The binder covers a largely hydrophobic stretch of β-sheet on exodeoxyribonuclease III from Synergistales, along with a neighbouring loop that carries a tryptophan and several charged residues.

Target sequence: RVGLTRLAGMTVLNTYVPQGKSVDHPDYEVKKRFLERVRGLVLREMEGPFLWVGDLNVAPTDADVTHPENKRDHVCFCRDIQERFARTSEGLTDLLRTFHPDPGEFTFFDYRVKDALARNIGWRIDHALASPSLAPLATDCFVEREPRGWERPSDHTPLVADFALP

Starting design, a 72-residue minibinder: REPRRYRLIYAVLPRDPAEAIRRRFDALGVSISVAEDGSSVDIDRLPDDAESATALVEDGRVVGLRVLRRLP

The two are predicted to dock like this:
């Protein structure tokens, strides 16, 4: 389900992009079609203040996953899905990478990897992508690795984006 | 006119029992009631500085939350 909402003078698109299971699974076709639908929304909305945020289930570059050499066929990292994500997000600014350009800022830490969070073994698959009129108004974007009050970390960490809006 | 400052927080929720989901919203200052099967969420209380809180539902399950807060 797609959640498009106007908040504080910006339009916010919240999505969970289907993970896709594997590149030869029917769910991958669903993932590809989902990104095509989002592209249409982005094109319409990005002329104004617009934010696309959520679990987008794509690691866009080699810097966005630990040991990328072992992930070449993964449904969140294969070249096909990276190219499709780049098309869908074309023109938007990746806020987390803007404020933290160095590798190692991950949003997902698999529970099956021993001490993944402490060892920083993870994936960046949650994103905050801002339109040209919104991106200059962003003042910070970061990952909350140890949220205050959580009993134990989720396999995903909260993503935070700050704005100074007129 | 001076700019207004906002913080948007997006959190993916694990596929947990309703109590764990409620605790994660509570850690962000948002009191909710969650159906036992995780199919729906009612926002019961927002913190004073929150502009909105929204649960993202997929296939009848809560998968994430978004909170927008006004900053001082």
């Amino acid at each position: 389900r797609v959640g498009l909402t106007r908040l504080a003078g910006m339009t916010v698109l919240n999505t969970y992009v289907p993970q896709g299971k594997s590149v030869d699974h029917p769910d991958y076709e669903v993932k590809k079609r989902f990104l095509e639908r989002v592209r249409g929304l982005v094109l319409r909305e990005m002329e104004g203040p617009f934010l696309w945020v959520g679990d987008l289930n794509v690691a866009p570059t080699d810097a966005d996953v630990t040991h990328p050499e072992n992930k070449r066929d993964h449904v969140c990292f294969c070249r096909d899905i990276q190219e499709r994500f780049a098309r869908t997000s074309e023109g938007l600014t990746d806020l987390l990478r803007t404020f933290h350009p160095d590798p190692g800022e991950f949003t997902f830490f698999d529970y099956r990897v021993k001490d993944a969070l402490a060892r920083n073994i993870g994936w960046r698959i949650d994103h905050a992508l801002a339109s040209p009129s919104l991106a200059p108004l962003a003042t910070d974007c970061f990952v909350e690795r140890e949220p205050r009050g959580w009993e134990r970390p989720s396999d995903h960490t909260p993503l935070v984006a700050d704005f100074a809006l007129p | 006119r001076e700019p207004r400052r906002y913080r948007l927080i997006y959190a993916v929720l694990p596929r947990d029992p309703a109590e764990a989901i409620r605790r994660r919203f509570d850690a962000l200052g948002v009191s909710i009631s969650v159906a036992e099967d995780g199919s729906s969420v009612d926002i019961d209380r927002l913190p004073d500085d929150a502009e909105s809180a929204t649960a993202l539902v997929e296939d009848g399950r809560v998968v994430g939350l978004r909170v927008l807060r006004r900053l001082p």

The binder's first strand pairs with the target's strand from L159 to L165, its first helix leans on target W150 and E151, and its fourth and fifth strands reach toward target N14 and Y16. All structures and binding changes here are computed by a predictive model, and none is measured. Each mutant is compared with its parent, the best design up to that point. Mutations always refer to the binder.

## Mutant 1: P3L and Y6Q

Binder P3 rests on target A164, while binder Y6 packs against target A8 and L165 and pairs its backbone with target F163. How should P3L with Y6Q rank against the parent?

Result: Below it in predicted binding, so the starting design stays.

The leucine shifts to target L165 and P166. The glutamine keeps the backbone bond but loses target A8. A polar side chain may suit this hydrophobic patch poorly, though either mutation could be responsible.

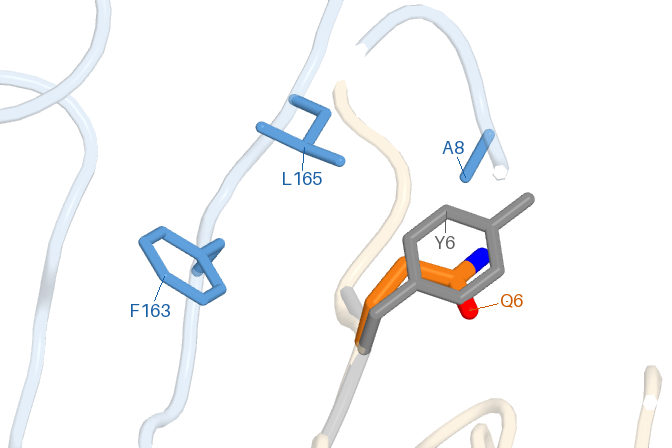
Y6Q beside target A8, F163 and L165, with the old side chain gray, the new one orange and target residues blue. Dashes in these pictures mark polar contacts in a single prediction; the text counts only contacts that most of the models share.

## Mutant 2: A11M and L71I

Binder A11 touches target P158, and binder L71, in a loop, grazes target D162. Is A11M with L71I a downgrade?

Result: No, a predicted upgrade, and it becomes the parent.

The methionine reaches target W150 as well as P158, while the isoleucine still only grazes D162. Binder Y10 gains a hydrogen bond to the backbone of target D55, and binder R24 gains one to the backbone of target R152. The longer hydrophobic side chain plausibly fills space, but the two mutations cannot be separated.

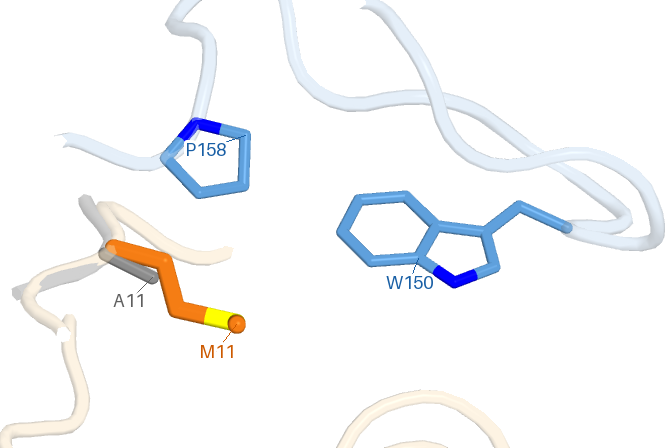
A11M with target W150 and P158.

## Mutant 3: T54I

Binder T54, on the fourth strand, has no steady contact with the target. Is complex formation favoured or disfavoured by T54I?

Result: Disfavoured in the prediction, and we keep the parent.

The isoleucine finds target T5, and binder R24 gains a salt bridge to target E146. However, both recently gained hydrogen bonds disappear, as does binder M11's contact with target W150. The new packing may come at the price of a shifted fit.

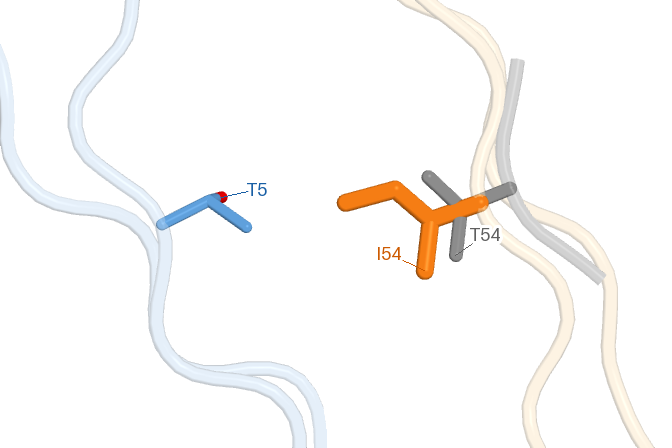
T54I with target T5.

## Mutant 4: E58R and R66H

Binder E58 lies against target Y16, and binder R66 brushes target T5, L7, V12 and N14. Should we worry about E58R with R66H?

Result: Yes, binding is predicted to worsen, and both are dropped.

The new arginine still touches target Y16, and the histidine settles on target N14. Farther away, binder M11 loses target W150 and binder R24 loses its bond to target R152. Those losses may matter, but we cannot assign them to either mutation.

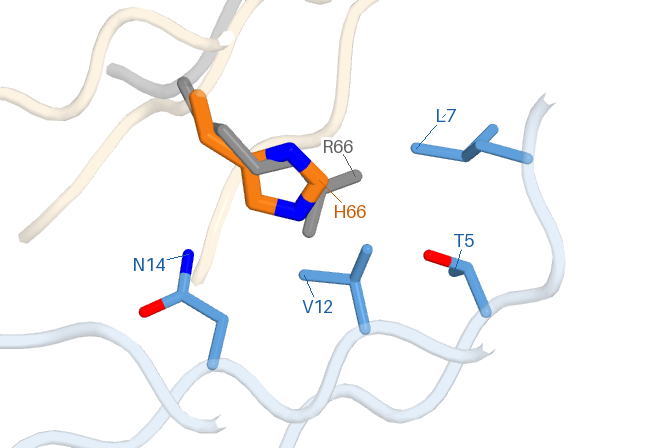
R66H with target T5, L7, V12 and N14.

## Mutant 5: R4Y

Binder R4, near the start of the first strand, makes a backbone hydrogen bond with target L165. Would R4Y disrupt binding?

Result: Yes, modelled binding weakens, so the parent stands.

Tyrosine makes the same backbone bond and its ring gains no partner. The contacts do not explain the decline.

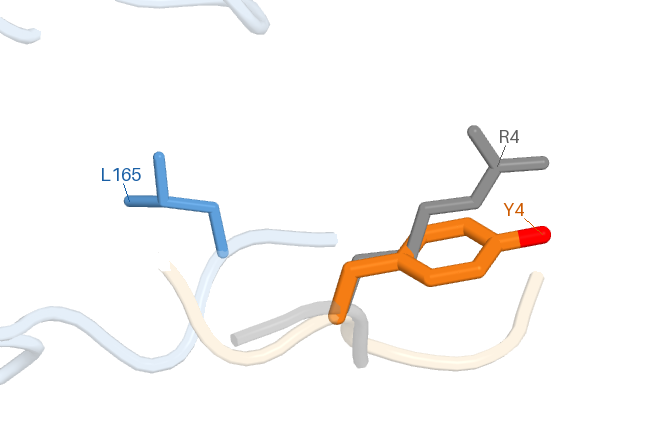
R4Y with target L165.

## Mutant 6: I9F and R66S

Binder I9 sits on target V160, and binder R66 lightly touches the surface around target N14. Does binding go up, go down or stay flat after I9F with R66S?

Result: Down sharply in the prediction, and neither is kept.

The phenylalanine spans target P158 and V160, and the serine hydrogen-bonds to target N14. These contacts look reasonable, and they reveal neither the cause nor which mutation is responsible.

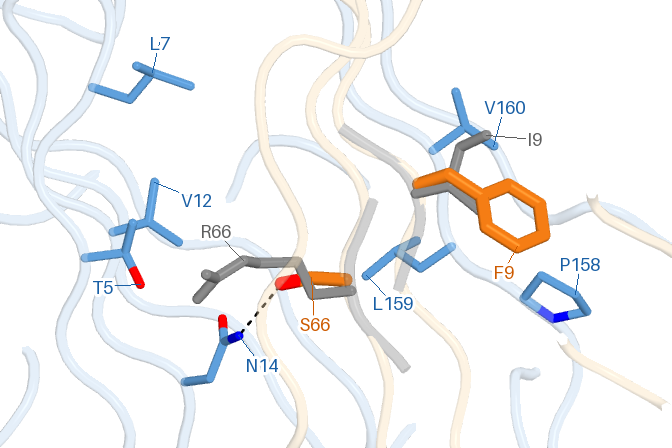
I9F and R66S with target T5, L7, V12, N14, P158, L159 and V160.

## Mutant 7: R24F

On the first helix, binder R24 lies against target W150 and hydrogen-bonds to the backbone of target R152. Where should R24F rank against the parent?

Result: About level in predicted binding, so the parent stays.

Phenylalanine keeps the tryptophan contact but cannot make the hydrogen bond. Packing between the two aromatic side chains may offset that loss.

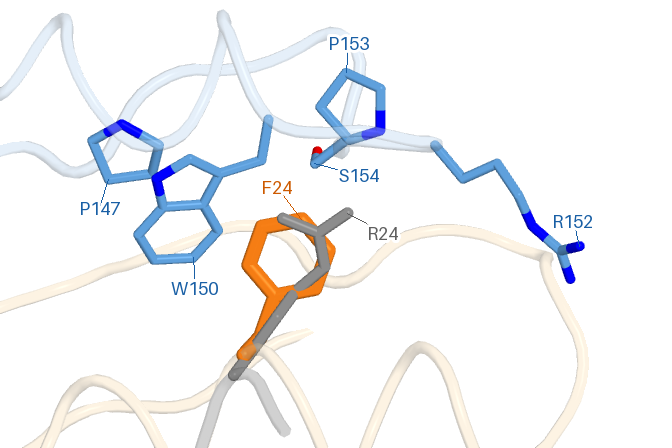
R24F with target P147, W150, R152, P153 and S154.

## Mutant 8: L8I

Binder L8 pairs its backbone with target A161, in the middle of the first strand. Should L8I count as a downgrade?

Result: Yes, a predicted downgrade, and leucine stays.

The isoleucine keeps the pairing and touches target M10, but binder M11 loses target W150 and binder R24 loses its bond to target R152. Isoleucine branches closer to the backbone than leucine, which may change how the strand sits.

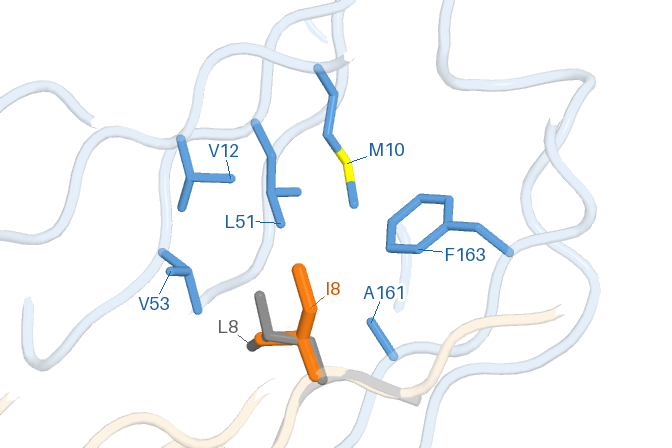
L8I with target M10, V12, L51, V53, A161 and F163.

## Mutant 9: L8V

We return to binder L8 and its backbone bond with target A161. Does L8V favour or disfavour the complex?

Result: The model strongly disfavours it, and the parent is unchanged.

Valine preserves the bond and touches target L51 and F163. It shares isoleucine's early branch and is also shorter, so this hydrophobic site probably prefers leucine's shape and reach.

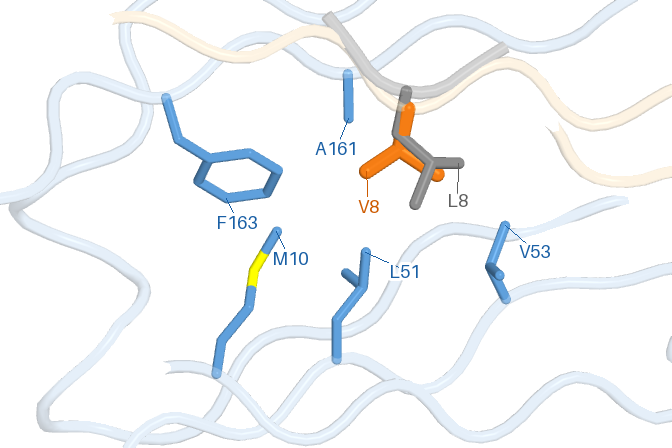
L8V with target M10, L51, V53, A161 and F163.

## Mutant 10: Y10R

Binder Y10 packs against target N14, V53 and G54, hydrogen-bonds to the backbone of target D55, and pairs with target L159. Is Y10R cause for concern?

Result: Yes, binding is predicted to worsen greatly, so tyrosine stays.

Arginine retains the pairing and the packing on target V53 and G54. It trades the D55 bond for bonds to target N14 and the backbone of target T15. A flexible, charged chain probably fills this site less well than a flat ring.

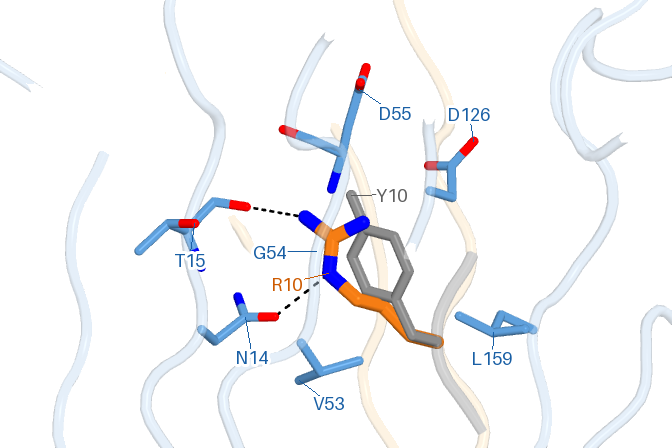
Y10R with target N14, T15, V53, G54, D55, D126 and L159.

## Mutant 11: R4Q

Binder R4 still meets target L165 through a backbone hydrogen bond. Would R4Q disrupt binding?

Result: No, it enhances predicted binding and becomes the parent.

Glutamine makes the same bond, just as tyrosine did. A smaller, neutral polar side chain may suit this end of the strand, but the contacts do not show why.

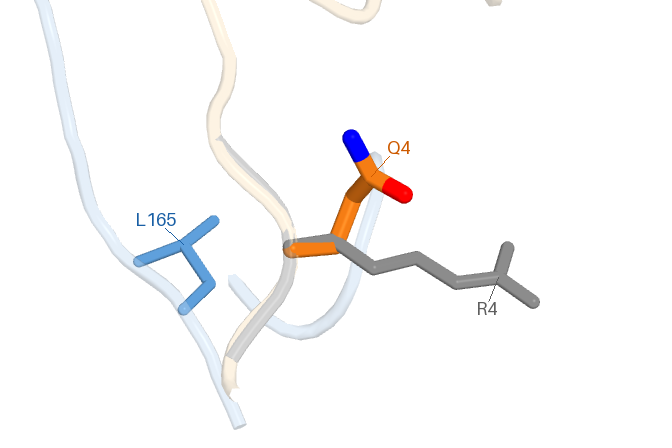
R4Q with target L165.

## Mutant 12: R23E

Binder R23, on the first helix, forms a salt bridge with target E151. After R23E, is binding up, down or flat?

Result: Up, by the prediction, and this mutant is the new parent.

Despite the like charges, the glutamate packs against target W150 and E151 and hydrogen-bonds to the backbone of E151. Binder P14 gains target R152 and binder R66 bonds to target N14, while binder I9, Y10 and V12 each lose a packing contact. A closer fit to the loop may outweigh the lost salt bridge.

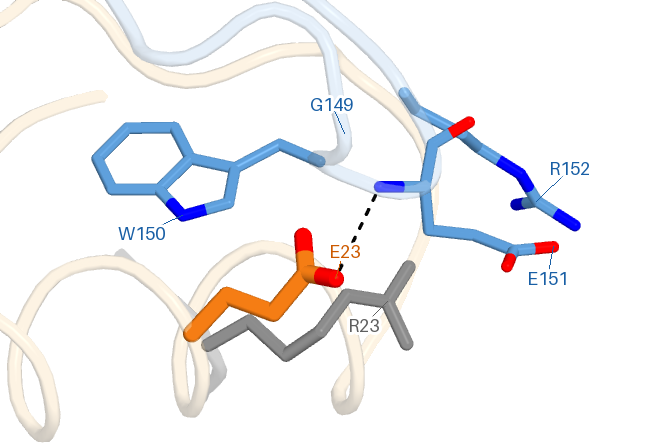
R23E with target G149, W150, E151 and R152.

## Mutant 13: R7F

Binder R7 lies across target F142 and V160 and forms a salt bridge with target D162. How should R7F rank against the parent?

Result: Far below it in predicted binding, and arginine stays.

The model cannot place this mutant with confidence, so its contacts are unknown. Arginine offers both a hydrocarbon stem for packing and a charged tip, and phenylalanine's lack of that charge is one likely cost.

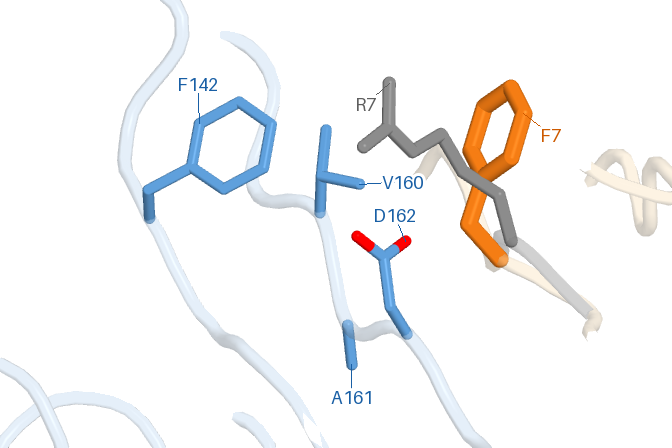
R7F with target F142, V160, A161 and D162.

## Mutant 14: I71M

Binder I71, near the end of the chain, only skims target D162. Is I71M a downgrade?

Result: Yes, a large predicted downgrade, and it is discarded.

The methionine makes no lasting target contact. Binder P14 loses target R152 and binder R66 loses its bond to target N14, while binder I9 and Y10 regain some packing. The effect may be indirect, since so faint a contact hardly explains its size.

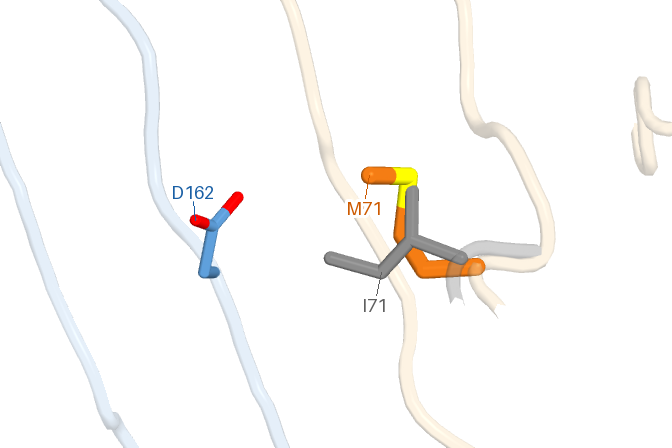
I71M with target D162.

## Mutant 15: L56S

Binder L56, on the fourth strand, rests against target N14. Is complex formation helped or hindered by L56S?

Result: Greatly hindered in the model, so we keep leucine.

Serine hydrogen-bonds to target N14, while binder E23 loses its bond to target E151. One small polar contact probably cannot replace leucine's hydrophobic bulk.

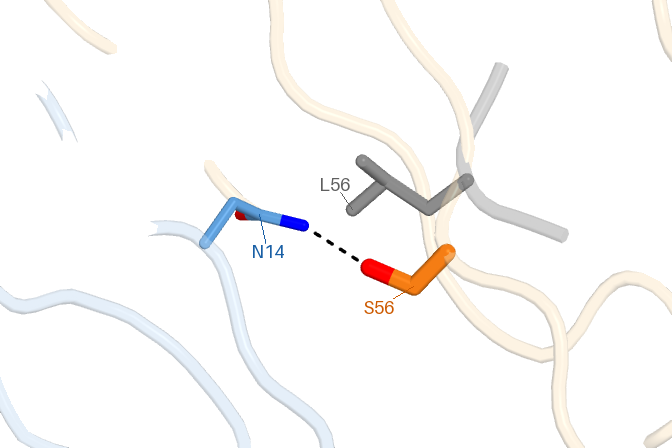
L56S with target N14.

## Mutant 16: R24K

In this parent, binder R24 forms a salt bridge with target E146, packs on target W150 and bonds to the backbone of target R152. Should R24K worry us?

Result: Yes, binding is predicted to fall steeply, and the parent stands.

Lysine only brushes target W150, R152 and S154, and neighbouring binder E23 loses its W150 contact and its E151 bond. Phenylalanine was tolerated here in an earlier parent, so a flat group against the tryptophan may matter more than positive charge.

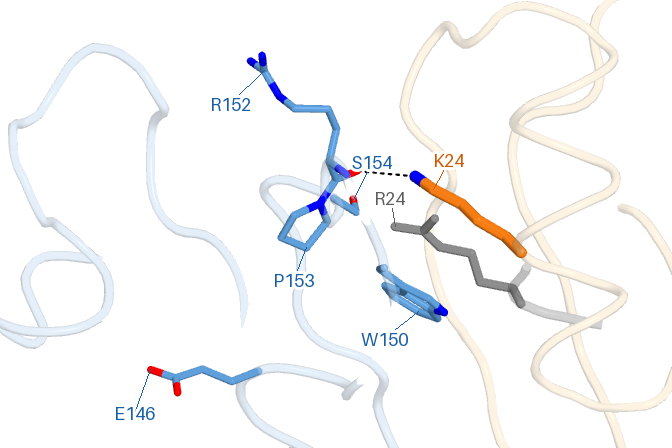
R24K with target E146, W150, R152, P153 and S154.

## Mutant 17: R66P

Binder R66, on the fifth strand, now hydrogen-bonds to target N14. Would R66P disrupt binding?

Result: Yes, severely in the prediction, and it is not kept.

Proline touches target N14 without bonding to it, and binder P14 and E23 lose interactions with target R152 and E151. Lacking a backbone NH, proline may also distort the binder's own sheet.

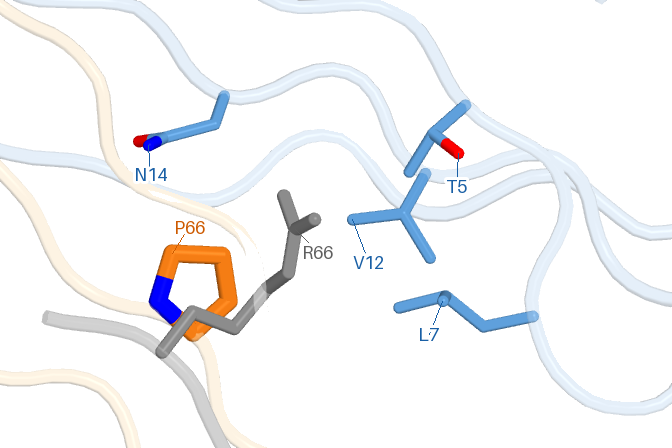
R66P with target T5, L7, V12 and N14.

## Mutant 18: D16T

Binder D16, in the loop after the first strand, packs against target R152 and forms a salt bridge with it. Up, down or flat after D16T?

Result: Essentially flat in predicted binding, so the parent stays.

Threonine makes only glancing contact with target R152. The salt bridge apparently adds little, perhaps because water competes for both charges.

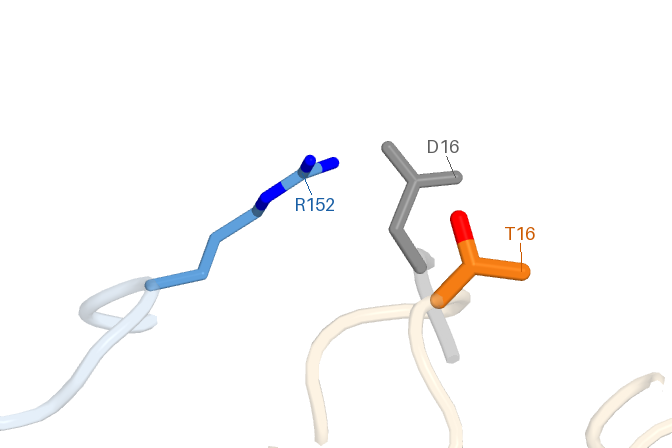
D16T with target R152.

## Mutant 19: Y6I and P17R

Binder Y6 packs on target A8 and L165 and pairs with target F163, while binder P17 rests on target R152. Where should Y6I with P17R rank?

Result: Far below the parent in predicted binding, and both are dropped.

The isoleucine keeps the tyrosine's contacts, but the arginine finds no steady partner, and binder P14 also loses target R152. Replacing a rigid proline with a positive charge near that arginine may unsettle the loop, although Y6I could contribute too.

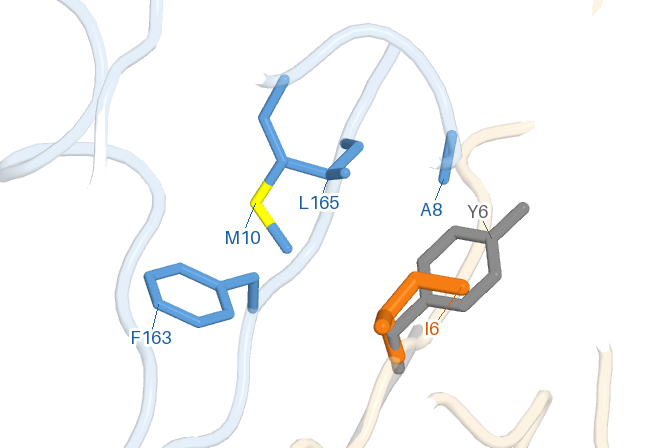
Y6I with target A8, M10, F163 and L165.

## What the target wants

The best design is mutant 12, which carries R4Q, A11M, R23E and L71I. Its predicted binding is far better than that of the start, and its interface is modelled with confidence.

Final sequence: REPQRYRLIYMVLPRDPAEAIRERFDALGVSISVAEDGSSVDIDRLPDDAESATALVEDGRVVGLRVLRRIP

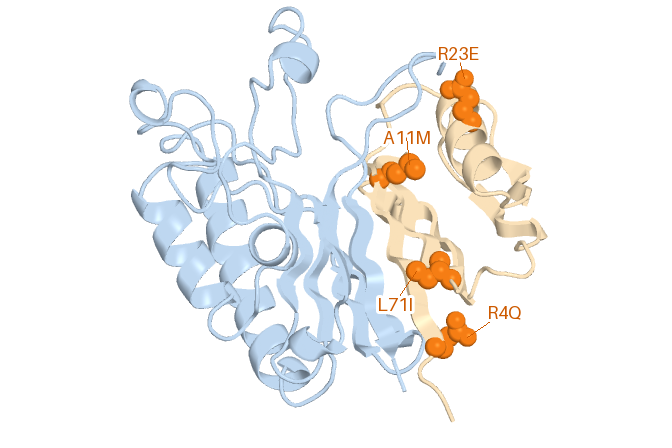
The final complex, with the target pale blue, the binder pale orange and side chains that differ from the start as orange spheres.

The predictions favour an interface built on strand pairing, with binder positions 4, 6, 8 and 10 bonded to target L165, F163, A161 and L159. Along that strand they prefer glutamine at 4, arginine at 7 reaching target D162, leucine at 8, and tyrosine at 10 against target V53 and G54. Methionine at 11 and isoleucine at 71 are favoured as a pair.

At the target's W150 loop, they favour glutamate at binder position 23 and a flat-ended side chain at 24, where arginine also offers polar bonds. The charge at binder position 16 looks dispensable. Beside target N14, they favour leucine at binder position 56 and arginine at 66.

The predictions argue against isoleucine or valine at binder position 8, aromatic replacements at 4 or 7, arginine at 10, lysine at 24, isoleucine at 54, serine at 56, proline at 66 and methionine at 71. Several of these make new contacts yet lower predicted binding, so each mutation is best judged by its effect on the whole interface.